Biochemist: How does the starting antibody Fv sit on its target, protein RnfH?

The target sequence is: MAEPMISIEVAYAAVDRQALIRVQVPQGSTLRAALQASAIGQQFPELDLAACPVGIFGKQVSDPEQHVIQAGDRIEVYRPLLADPKEVRRLRAAKAAEARKRES

The starting design is: VH: QVQLVQSGAEVKKPGASVKVSCKASGYTFTSYEIHWVRQAPGQGLEWMGYITPGNGVTNYHQNFKDRVTMTRDTSISTAYMELSRLRSDDTAVYYCARGNTEENPGKGMNPWGQGTTVTVSS VL: DIVMSQSPSSLSASVGDRVTITCKSSQSVYSSVFKKNELAWYQQKPGKSPKLLIYWASTLHSGVPDRFSGSGSGTDFTLTISSLQPEDFATYYCQQDLKGDTFGQGTKLEIK

A model of the two together, with the target as the first chain:
Amino acid sequence: MAEPMISIEVAYAAVDRQALIRVQVPQGSTLRAALQASAIGQQFPELDLAACPVGIFGKQVSDPEQHVIQAGDRIEVYRPLLADPKEVRRLRAAKAAEARKRES
Amino acid sequence: QVQLVQSGAEVKKPGASVKVSCKASGYTFTSYEIHWVRQAPGQGLEWMGYITPGNGVTNYHQNFKDRVTMTRDTSISTAYMELSRLRSDDTAVYYCARGNTEENPGKGMNPWGQGTTVTVSS
Amino acid sequence: DIVMSQSPSSLSASVGDRVTITCKSSQSVYSSVFKKNELAWYQQKPGKSPKLLIYWASTLHSGVPDRFSGSGSGTDFTLTISSLQPEDFATYYCQQDLKGDTFGQGTKLEIK
């Protein structure tokens, strides 16, 4: 049986660049699952998609593992409140190096 | 220059379908959304939906979701809007318009196509 | 849907007048991620396609005369024409793109 799909948006703004991407996910997907199925993590390797704070239309979602996303929703990914810029740079560099290893 | 050029006027009977084309030039077709907006005679602008040509993702307004199909052919930089089960109140000018990029959301729609008049009469 | 309500529906004004058109949304159109109001203004003359005037509520699109300006935030927005010119007679639309897209019903500006 074909799985019904819905269209959603994922928005994120880093310090230096931003993206709004549009993806299709299965109907009934949770917010966290839809976020992980998106390409946002490829564009922003510093994001921890399993744990980052998220919202929909200006309201943070307290339980994104249980929240069912609806067609037309915009998932808002918020920057984590990291106090140490060196750690952010280290995580970004480590993810970029891992991605290059996989592209052989 | 950046242009959107639409197919010519159509006259249809109730119950038929219409497919309007929108050929893009002067920019990277797959980097921008294509929106469809219609305007009935003497009326305002009514948003119908968009397609993201890069991956084919569509978003349709609730009023059209059961009757509209938006597609594209990236090899010829052309978007299509097909409206089925036409009624007399579907008589309107249909516009395509270039929307957002991933990197620059919220910049409105620019440019617009010249419009395609669709007349639905018995 | 976010409902966009424009006021007035029509108005008459003279060349040289300052004209103000308002747009009110049923919900905030402010993006906390992008820190922008996702609100645009368009001009449409009879028989022509709409033309983008303003995006992000207050940013003037390239080539638009500086007598046009936009202001407001959240739910209340204003388009101002500081010194009306003969070529400004048109219908003006606001539009949000935070949650889908919705146009206001339009404001027709006539010379009298």
């Amino acid at each position: 049986m074909a799985e019904p799909m819905i269209s959603i948006e994922v928005a994120y703004a880093a310090v230096d660049r931003q993206a709004l991407i549009r993806v299709q996910v299965p109907q009934g997907s949770t917010l966290r699952a839809a976020l992980q199925a998106s390409a946002i993590g490829q564009q922003f390797p510093e994001l921890d998609l399993a744990a980052c704070p998220v919202g929909i239309f200006g309201k943070q979602v307290s339980d994104p593992e249980q929240h069912v996303i609806q067609a037309g929703d915009r998932i808002e990914v918020y920057r984590p409140l990291l106090a140490d810029p060196k750690e952010v740079r280290r995580l970004r560099a480590a993810k970029a190096a891992e991605a290059r290893k996989r592209e052989s | 220059q950046v242009q959107l050029v639409q197919s010519g006027a159509e006259v249809k009977k109730p119950g038929a379908s219409v497919k309007v084309s929108c050929k893009a030039s002067g920019y990277t077709f797959t980097s921008y959304e294509i929106h469809w907006v219609r305007q009935a005679p003497g009326q305002g602008l009514e948003w119908m939906g968009y397609i993201t040509p890069g991956n084919g993702v569509t978003n349709y307004h609730q009023n059209f979701k059961d009757r509209v199909t938006m597609t594209r052919d990236t090899s010829i930089s052309t978007a299509y809007m097909e409206l089925s089960r036409l009624r007399s109140d579907d008589t309107a000018v249909y516009y395509c318009a270039r929307g957002n990029t991933e990197e620059n959301p919220g910049k409105g729609m620019n440019p617009w196509g010249q419009g395609t008049t669709v007349t639905v009469s018995s | 849907d976010i409902v966009m309500s424009q006021s007035p529906s029509s108005l008459s004004a003279s060349v040289g007048d300052r004209v103000t058109i308002t747009c009110k949304s049923s919900q905030s159109v402010y993006s906390s991620v992008f820190k922008k109001n996702e609100l645009a203004w368009y001009q449409q003359k009879p028989g022509k396609s709409p033309k983008l005037l303003i995006y992000w509520a207050s940013t003037l699109h390239s080539g638009v005369p500086d007598r046009f300006s936009g202001s407001g935030s959240g739910t209340d927005f204003t388009l101002t024409i500081s010194s009306l010119q003969p070529e400004d007679f048109a219908t003006y639309y606001c539009q949000q793109d935070l949650k889908g897209d919705t146009f206001g019903q339009g404001t027709k500006l006539e010379i009298k």

Structural biologist: All the structures and binding effects here are predictions, not measurements. H: and L: mark the binder's heavy and light chains, target residues have no prefix, and numbering runs sequentially along each chain.

The Fv sits mainly on the target's strands. H:E33 and H:Y50 meet R22, while H:E102 pairs its backbone with that of L20. L:V33 and L:F34 cover the patch around A11 and A13, and L:E38 forms a salt bridge with R74. Each trial is compared with the incumbent, the best design so far.

Biochemist: Is the L:E38→D variant predicted to bind less well than the starting design?

Structural biologist: Yes, its predicted binding is much weaker. The glutamate in CDR-L1 pairs with R74, whereas the aspartate variant cannot be placed reliably on the target. Aspartate keeps the charge but is one methylene shorter, which suggests that reach matters for this salt bridge.

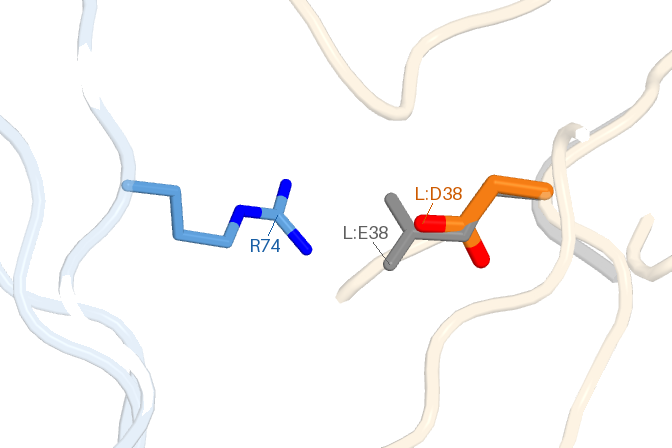
L:E38→D is overlaid on the earlier pose beside R74, with the old side chain gray, the new one orange and the target blue. The close-ups each come from a single predicted structure, whose polar contacts are dashed; some don't hold up in repeat predictions, and the text doesn't count them.

Biochemist: Assuming L:V33→Q were built, would it beat the incumbent?

Structural biologist: Probably not; it is predicted to fall far short. This CDR-L1 valine rests against A11, Y12, A13, E76 and Y78, and no dependable pose emerges with glutamine. A flexible, polar amide may be a poor substitute for a compact hydrophobic group on this patch.

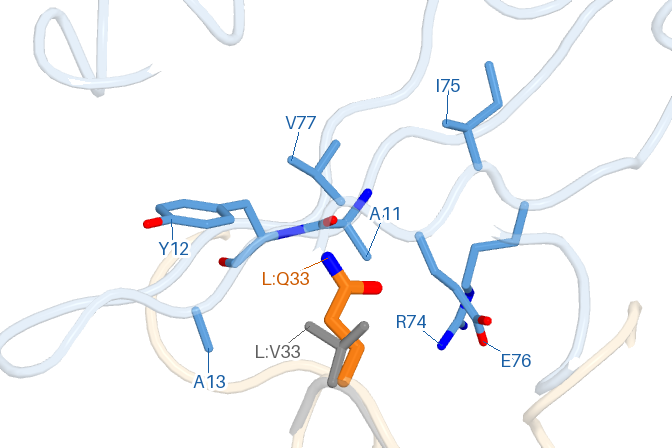
L:V33→Q is overlaid on the earlier pose, near A11, Y12, A13 and E76.

Biochemist: In the model, does L:F34→R tighten or loosen the complex?

Structural biologist: It loosens the modelled complex greatly. The phenylalanine, also in CDR-L1, lies across A11, A13, Q18, A19 and L20. Arginine leaves the binding mode uncertain, but that largely nonpolar surface would presumably offer little compensation for burying a charge.

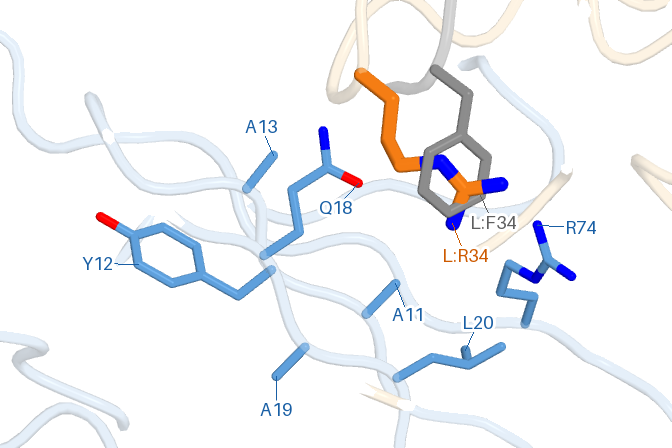
L:F34→R is shown with A11, A13, Q18, A19 and L20.

Biochemist: Is L:F34→Y expected to bind less well than the incumbent?

Structural biologist: Yes, far weaker binding is expected. Tyrosine keeps the ring that covers the alanines and L20, yet its contacts cannot be assigned with confidence. Taken with arginine, this suggests that the site has little tolerance for extra length or polarity.

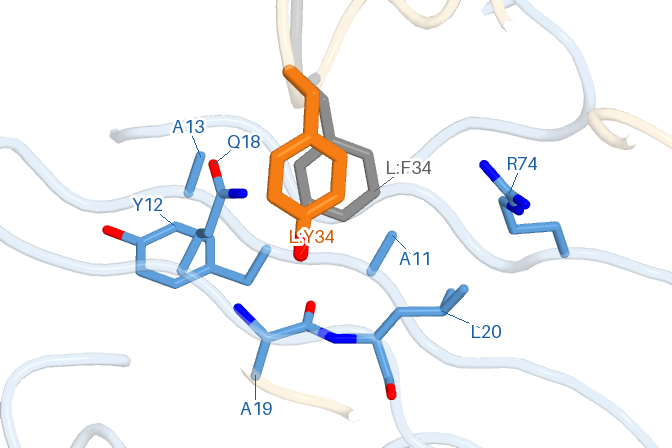
L:F34→Y is superimposed on the earlier pose, near A11, A13, Q18 and L20.

Biochemist: If H:E33→Q + H:E103→L were built, would it outdo the incumbent?

Structural biologist: Most likely, yes. Predicted binding improves, and both substitutions are carried forward. In CDR-H1, H:Q33 still lies against R22 but gives up the salt bridge. In CDR-H3, H:L103 trades a backbone hydrogen bond to Q18 for glancing contact with Q18, A19 and Q43. Elsewhere, H:Y50 loses its hydrogen bond to E9, H:V57 its packing with R22, and L:V33 its packing with Y78.

These contacts do not explain the gain. Removing two charges might lower the cost of shedding water, but neither substitution can be credited alone.

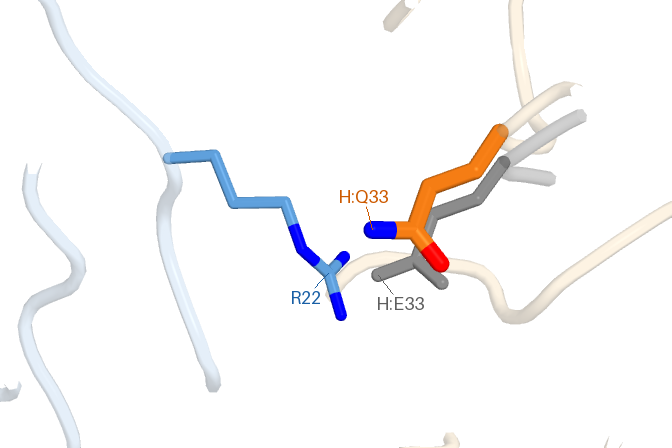
H:E33→Q is shown beside R22.

Biochemist: Does H:N59→Y tighten or loosen the modelled complex?

Structural biologist: It loosens it considerably, by this prediction. The CDR-H2 asparagine sits against S7. Tyrosine reaches both S7 and G72, but the binder shifts on the target, so making room for the ring may compromise the wider fit.

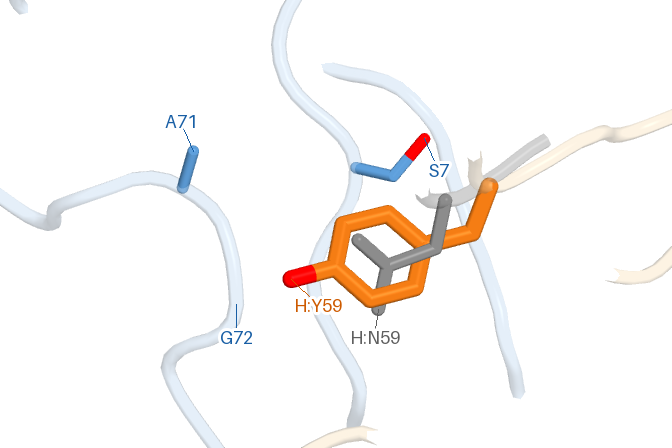
H:N59→Y is shown with S7, A71 and G72.

Biochemist: Is weaker binding predicted for H:E102→F + H:L103→T?

Structural biologist: Yes, a large loss is predicted. Besides its backbone pairing with L20, H:E102 leans on I21 and hydrogen-bonds to Q43, while H:L103 only brushes the target. The variant has no trustworthy pose. Phenylalanine cannot make glutamate's side-chain hydrogen bond, and branched threonine might alter CDR-H3, but their effects cannot be separated.

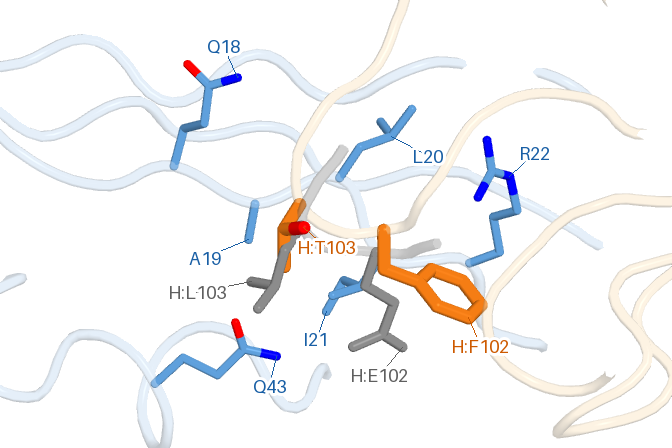
H:E102→F + H:L103→T is shown with Q18, A19, L20, I21 and Q43.

Biochemist: Supposing H:N55→D were made, would it beat the incumbent?

Structural biologist: Probably not; its computed binding is far poorer. In the incumbent, this CDR-H2 asparagine just grazes R22. Aspartate makes no lasting target contact, and H:V57 loses its packing against V23. A nearby arginine does not guarantee a salt bridge, and the neutral amide may help hold the loop in place.

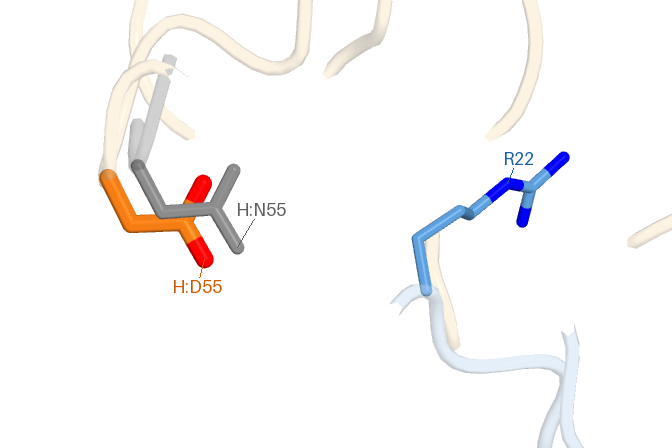
H:N55→D is shown beside R22.

Biochemist: And does H:N55→Q make the modelled complex tighter or looser?

Structural biologist: Much looser, in the model. The pose is too uncertain to say what replaces the light contact with R22. Glutamine keeps the amide and aspartate keeps the size, yet both fare badly, so the position seems to need the two features together.

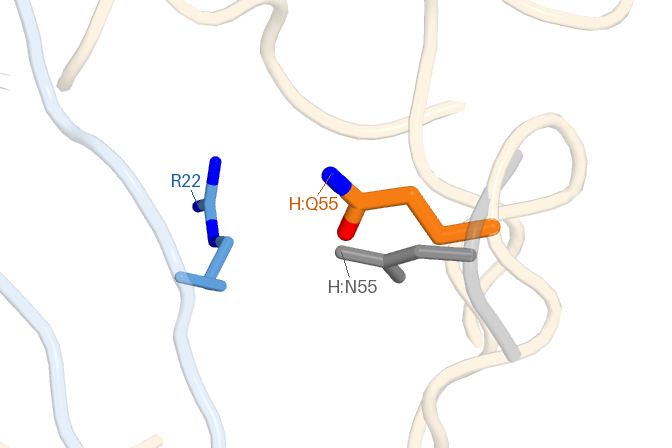
H:N55→Q is shown next to R22.

Biochemist: Would H:Q33→D + H:K107→Y be expected to bind less well than the incumbent?

Structural biologist: Yes, much weaker binding is expected. H:Q33 rests on R22, whereas H:K107 in CDR-H3 has no consistent target contact. Neither new side chain can be located reliably, and this pair alone cannot show which does the damage.

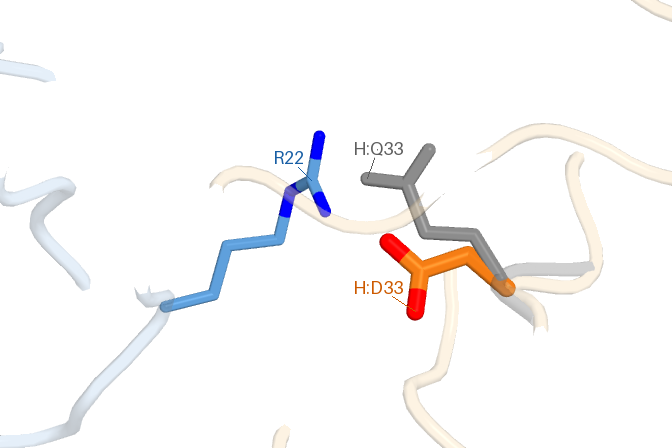
H:Q33→D from the paired variant is overlaid on the earlier pose beside R22.

Biochemist: If H:N100→Y were built, would it surpass the incumbent?

Structural biologist: Probably not; it is predicted to trail far behind. The CDR-H3 asparagine has no stable contact with the target, while tyrosine packs against L20 and R22 and hydrogen-bonds to R22. Those additions leave the loss unexplained, and show that more contacts need not mean better predicted binding.

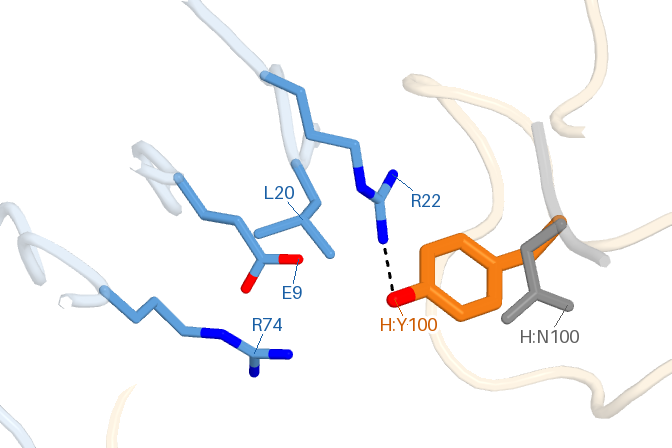
H:N100→Y is shown with E9, L20, R22 and R74.

Biochemist: In the model, does H:N59→D + H:P105→G tighten or loosen the complex?

Structural biologist: It loosens the modelled complex sharply. H:N59 contacts S7 and H:P105 contacts L20, but the variant finds no convincing placement. Glycine removes proline's ring and may make CDR-H3 too flexible, while aspartate adds a charge to CDR-H2. Either or both could be responsible.

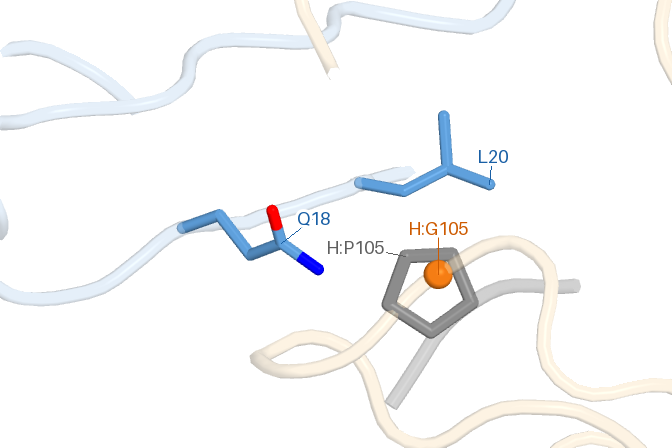
H:P105→G is shown with Q18 and L20.

Biochemist: Is H:Q33→D by itself expected to weaken binding?

Structural biologist: Yes, a large drop is expected, so this substitution is harmful even without H:K107→Y. Glutamine's packing against R22 gives way to an unresolved pose. The starting glutamate also packs there, so charge alone is an unlikely explanation. Aspartate may be too short to lie along the arginine.

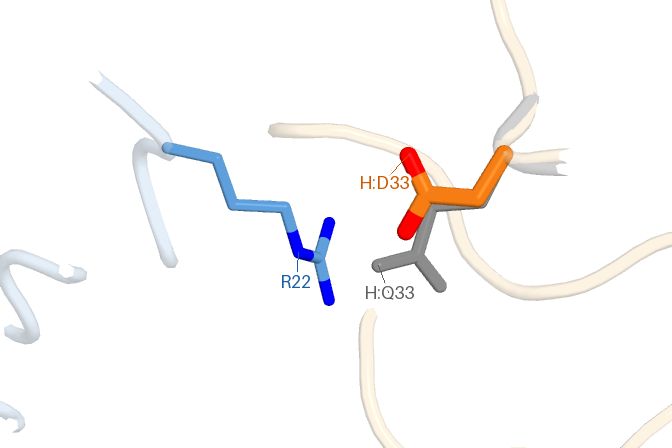
H:Q33→D alone is overlaid on the earlier pose beside R22.

Biochemist: Assuming L:S31→M were made, would it beat the incumbent?

Structural biologist: Probably not; the prediction puts it far below. This CDR-L1 serine makes only marginal contact with R74, and methionine yields no reliable arrangement. The longer side chain might crowd the region around R74, though the contacts cannot confirm that.

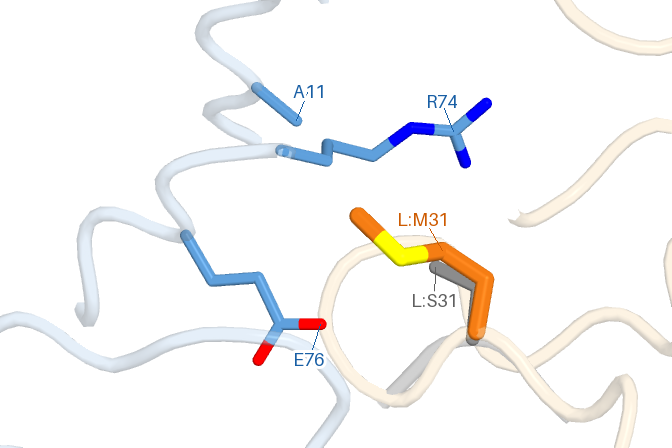
L:S31→M is shown with A11, R74 and E76.

Biochemist: Does H:T52→V tighten or loosen the computed complex?

Structural biologist: It tightens the computed complex greatly, and this variant becomes the incumbent. The CDR-H2 threonine only skims R22, whereas valine packs against it, although L:F34 loses its packing with L20. Replacing a hydroxyl with a methyl preserves the branched shape, and probably suits the hydrocarbon stretch of the arginine side chain.

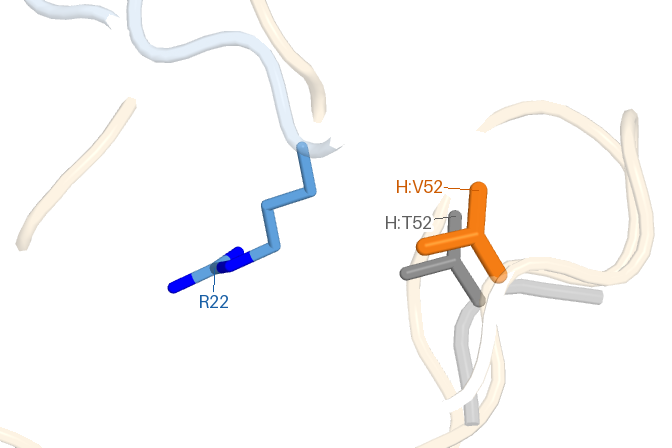
H:T52→V is shown beside R22.

Biochemist: Would the L:L98→Y variant be expected to bind less well than the incumbent?

Structural biologist: No, better binding is predicted, and the substitution is kept. The CDR-L3 leucine makes only faint contact with E9, F57 and R74. Tyrosine packs against F57 and hydrogen-bonds to E76 and the backbone of G58, while its own backbone bonds to R74. L:V33 also regains its packing with Y78. A ring with a polar tip appears well matched to this mix of aromatic surface and hydrogen-bond partners.

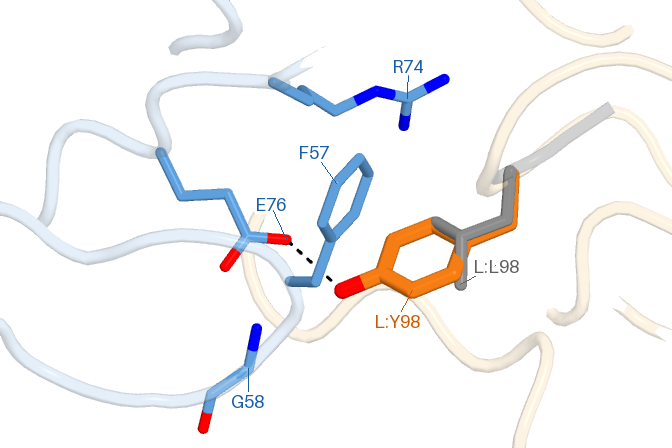
L:L98→Y is shown with F57, G58, R74 and E76.

Biochemist: If L:V33→Y were built, would it outdo the incumbent?

Structural biologist: Probably not; it is predicted to fall short. Tyrosine keeps valine's packing partners, adds V77, and hydrogen-bonds to the backbones of A11, A13 and V77. H:N55 and L:Y98 also gain bonds to the backbones of R22 and F57, respectively. However, H:Y50 loses its hydrogen bond to R22, H:P105 its packing with Q18, and L:F34 its packing with A19. The larger ring may gain locally at the expense of the overall fit. Together with the glutamine result, that points to a compact nonpolar residue here.

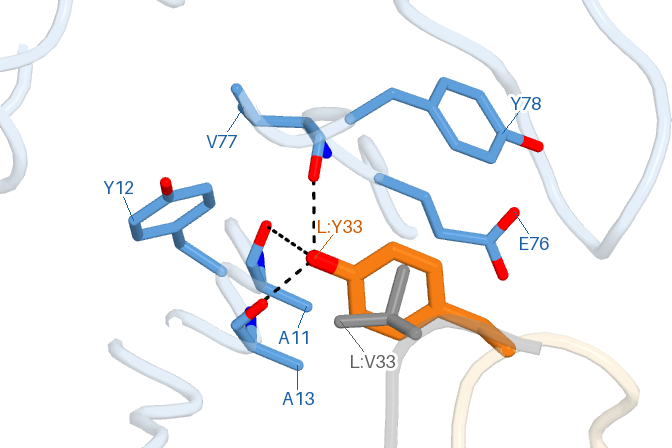
L:V33→Y is shown with A11, Y12, A13, E76, V77 and Y78.

Biochemist: Which design is best overall?

Structural biologist: The one carrying H:E33→Q + H:T52→V + H:E103→L + L:L98→Y. It is predicted to bind far better than the start, and its interface is modelled with confidence.

Its sequence is: VH: QVQLVQSGAEVKKPGASVKVSCKASGYTFTSYQIHWVRQAPGQGLEWMGYIVPGNGVTNYHQNFKDRVTMTRDTSISTAYMELSRLRSDDTAVYYCARGNTELNPGKGMNPWGQGTTVTVSS VL: DIVMSQSPSSLSASVGDRVTITCKSSQSVYSSVFKKNELAWYQQKPGKSPKLLIYWASTLHSGVPDRFSGSGSGTDFTLTISSLQPEDFATYYCQQDYKGDTFGQGTKLEIK

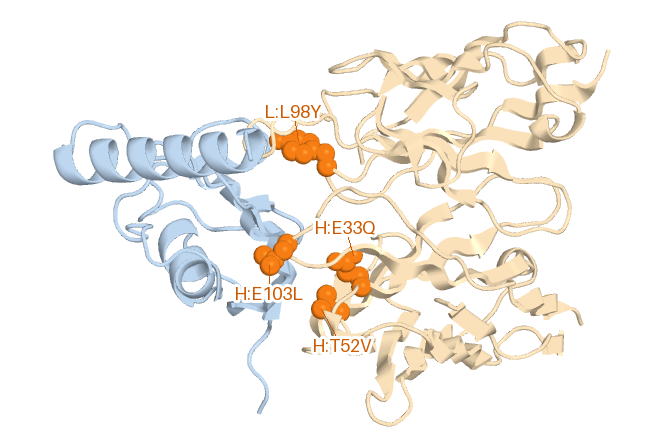
The whole final complex shows the target in pale blue and the binder in pale orange, with the side chains that differ from the start as orange spheres.

Biochemist: So what does this target want from a binder?

Structural biologist: The predictions favor surrounding R22 with neutral side chains that fit closely. In the best design, H:Q33 and H:Y50 both pack against it and hydrogen-bond to it, while H:V52 adds a small hydrophobic surface. Nearby, H:V57 covers V23 and Q24. In CDR-H3, H:E102 pairs with the backbone of L20, H:L103 rests on A19, and H:P105 lies against Q18 and L20.

On the light chain, they favor compact, nonpolar L:V33 and the plain aromatic ring of L:F34 over the patch around A11. They also favor an acid long enough to reach R74 at L:E38, and an aromatic with a hydroxyl at L:Y98 to engage F57, G58 and E76.

They argue against shortening H:Q33 or L:E38 to aspartate, adding length or polarity at L:V33 or L:F34, and changing the charge or length of H:N55. Bulky replacements at H:N59, H:N100 and L:S31 are also disfavored. Added contacts appear to help only when the rest of the interface can accommodate them.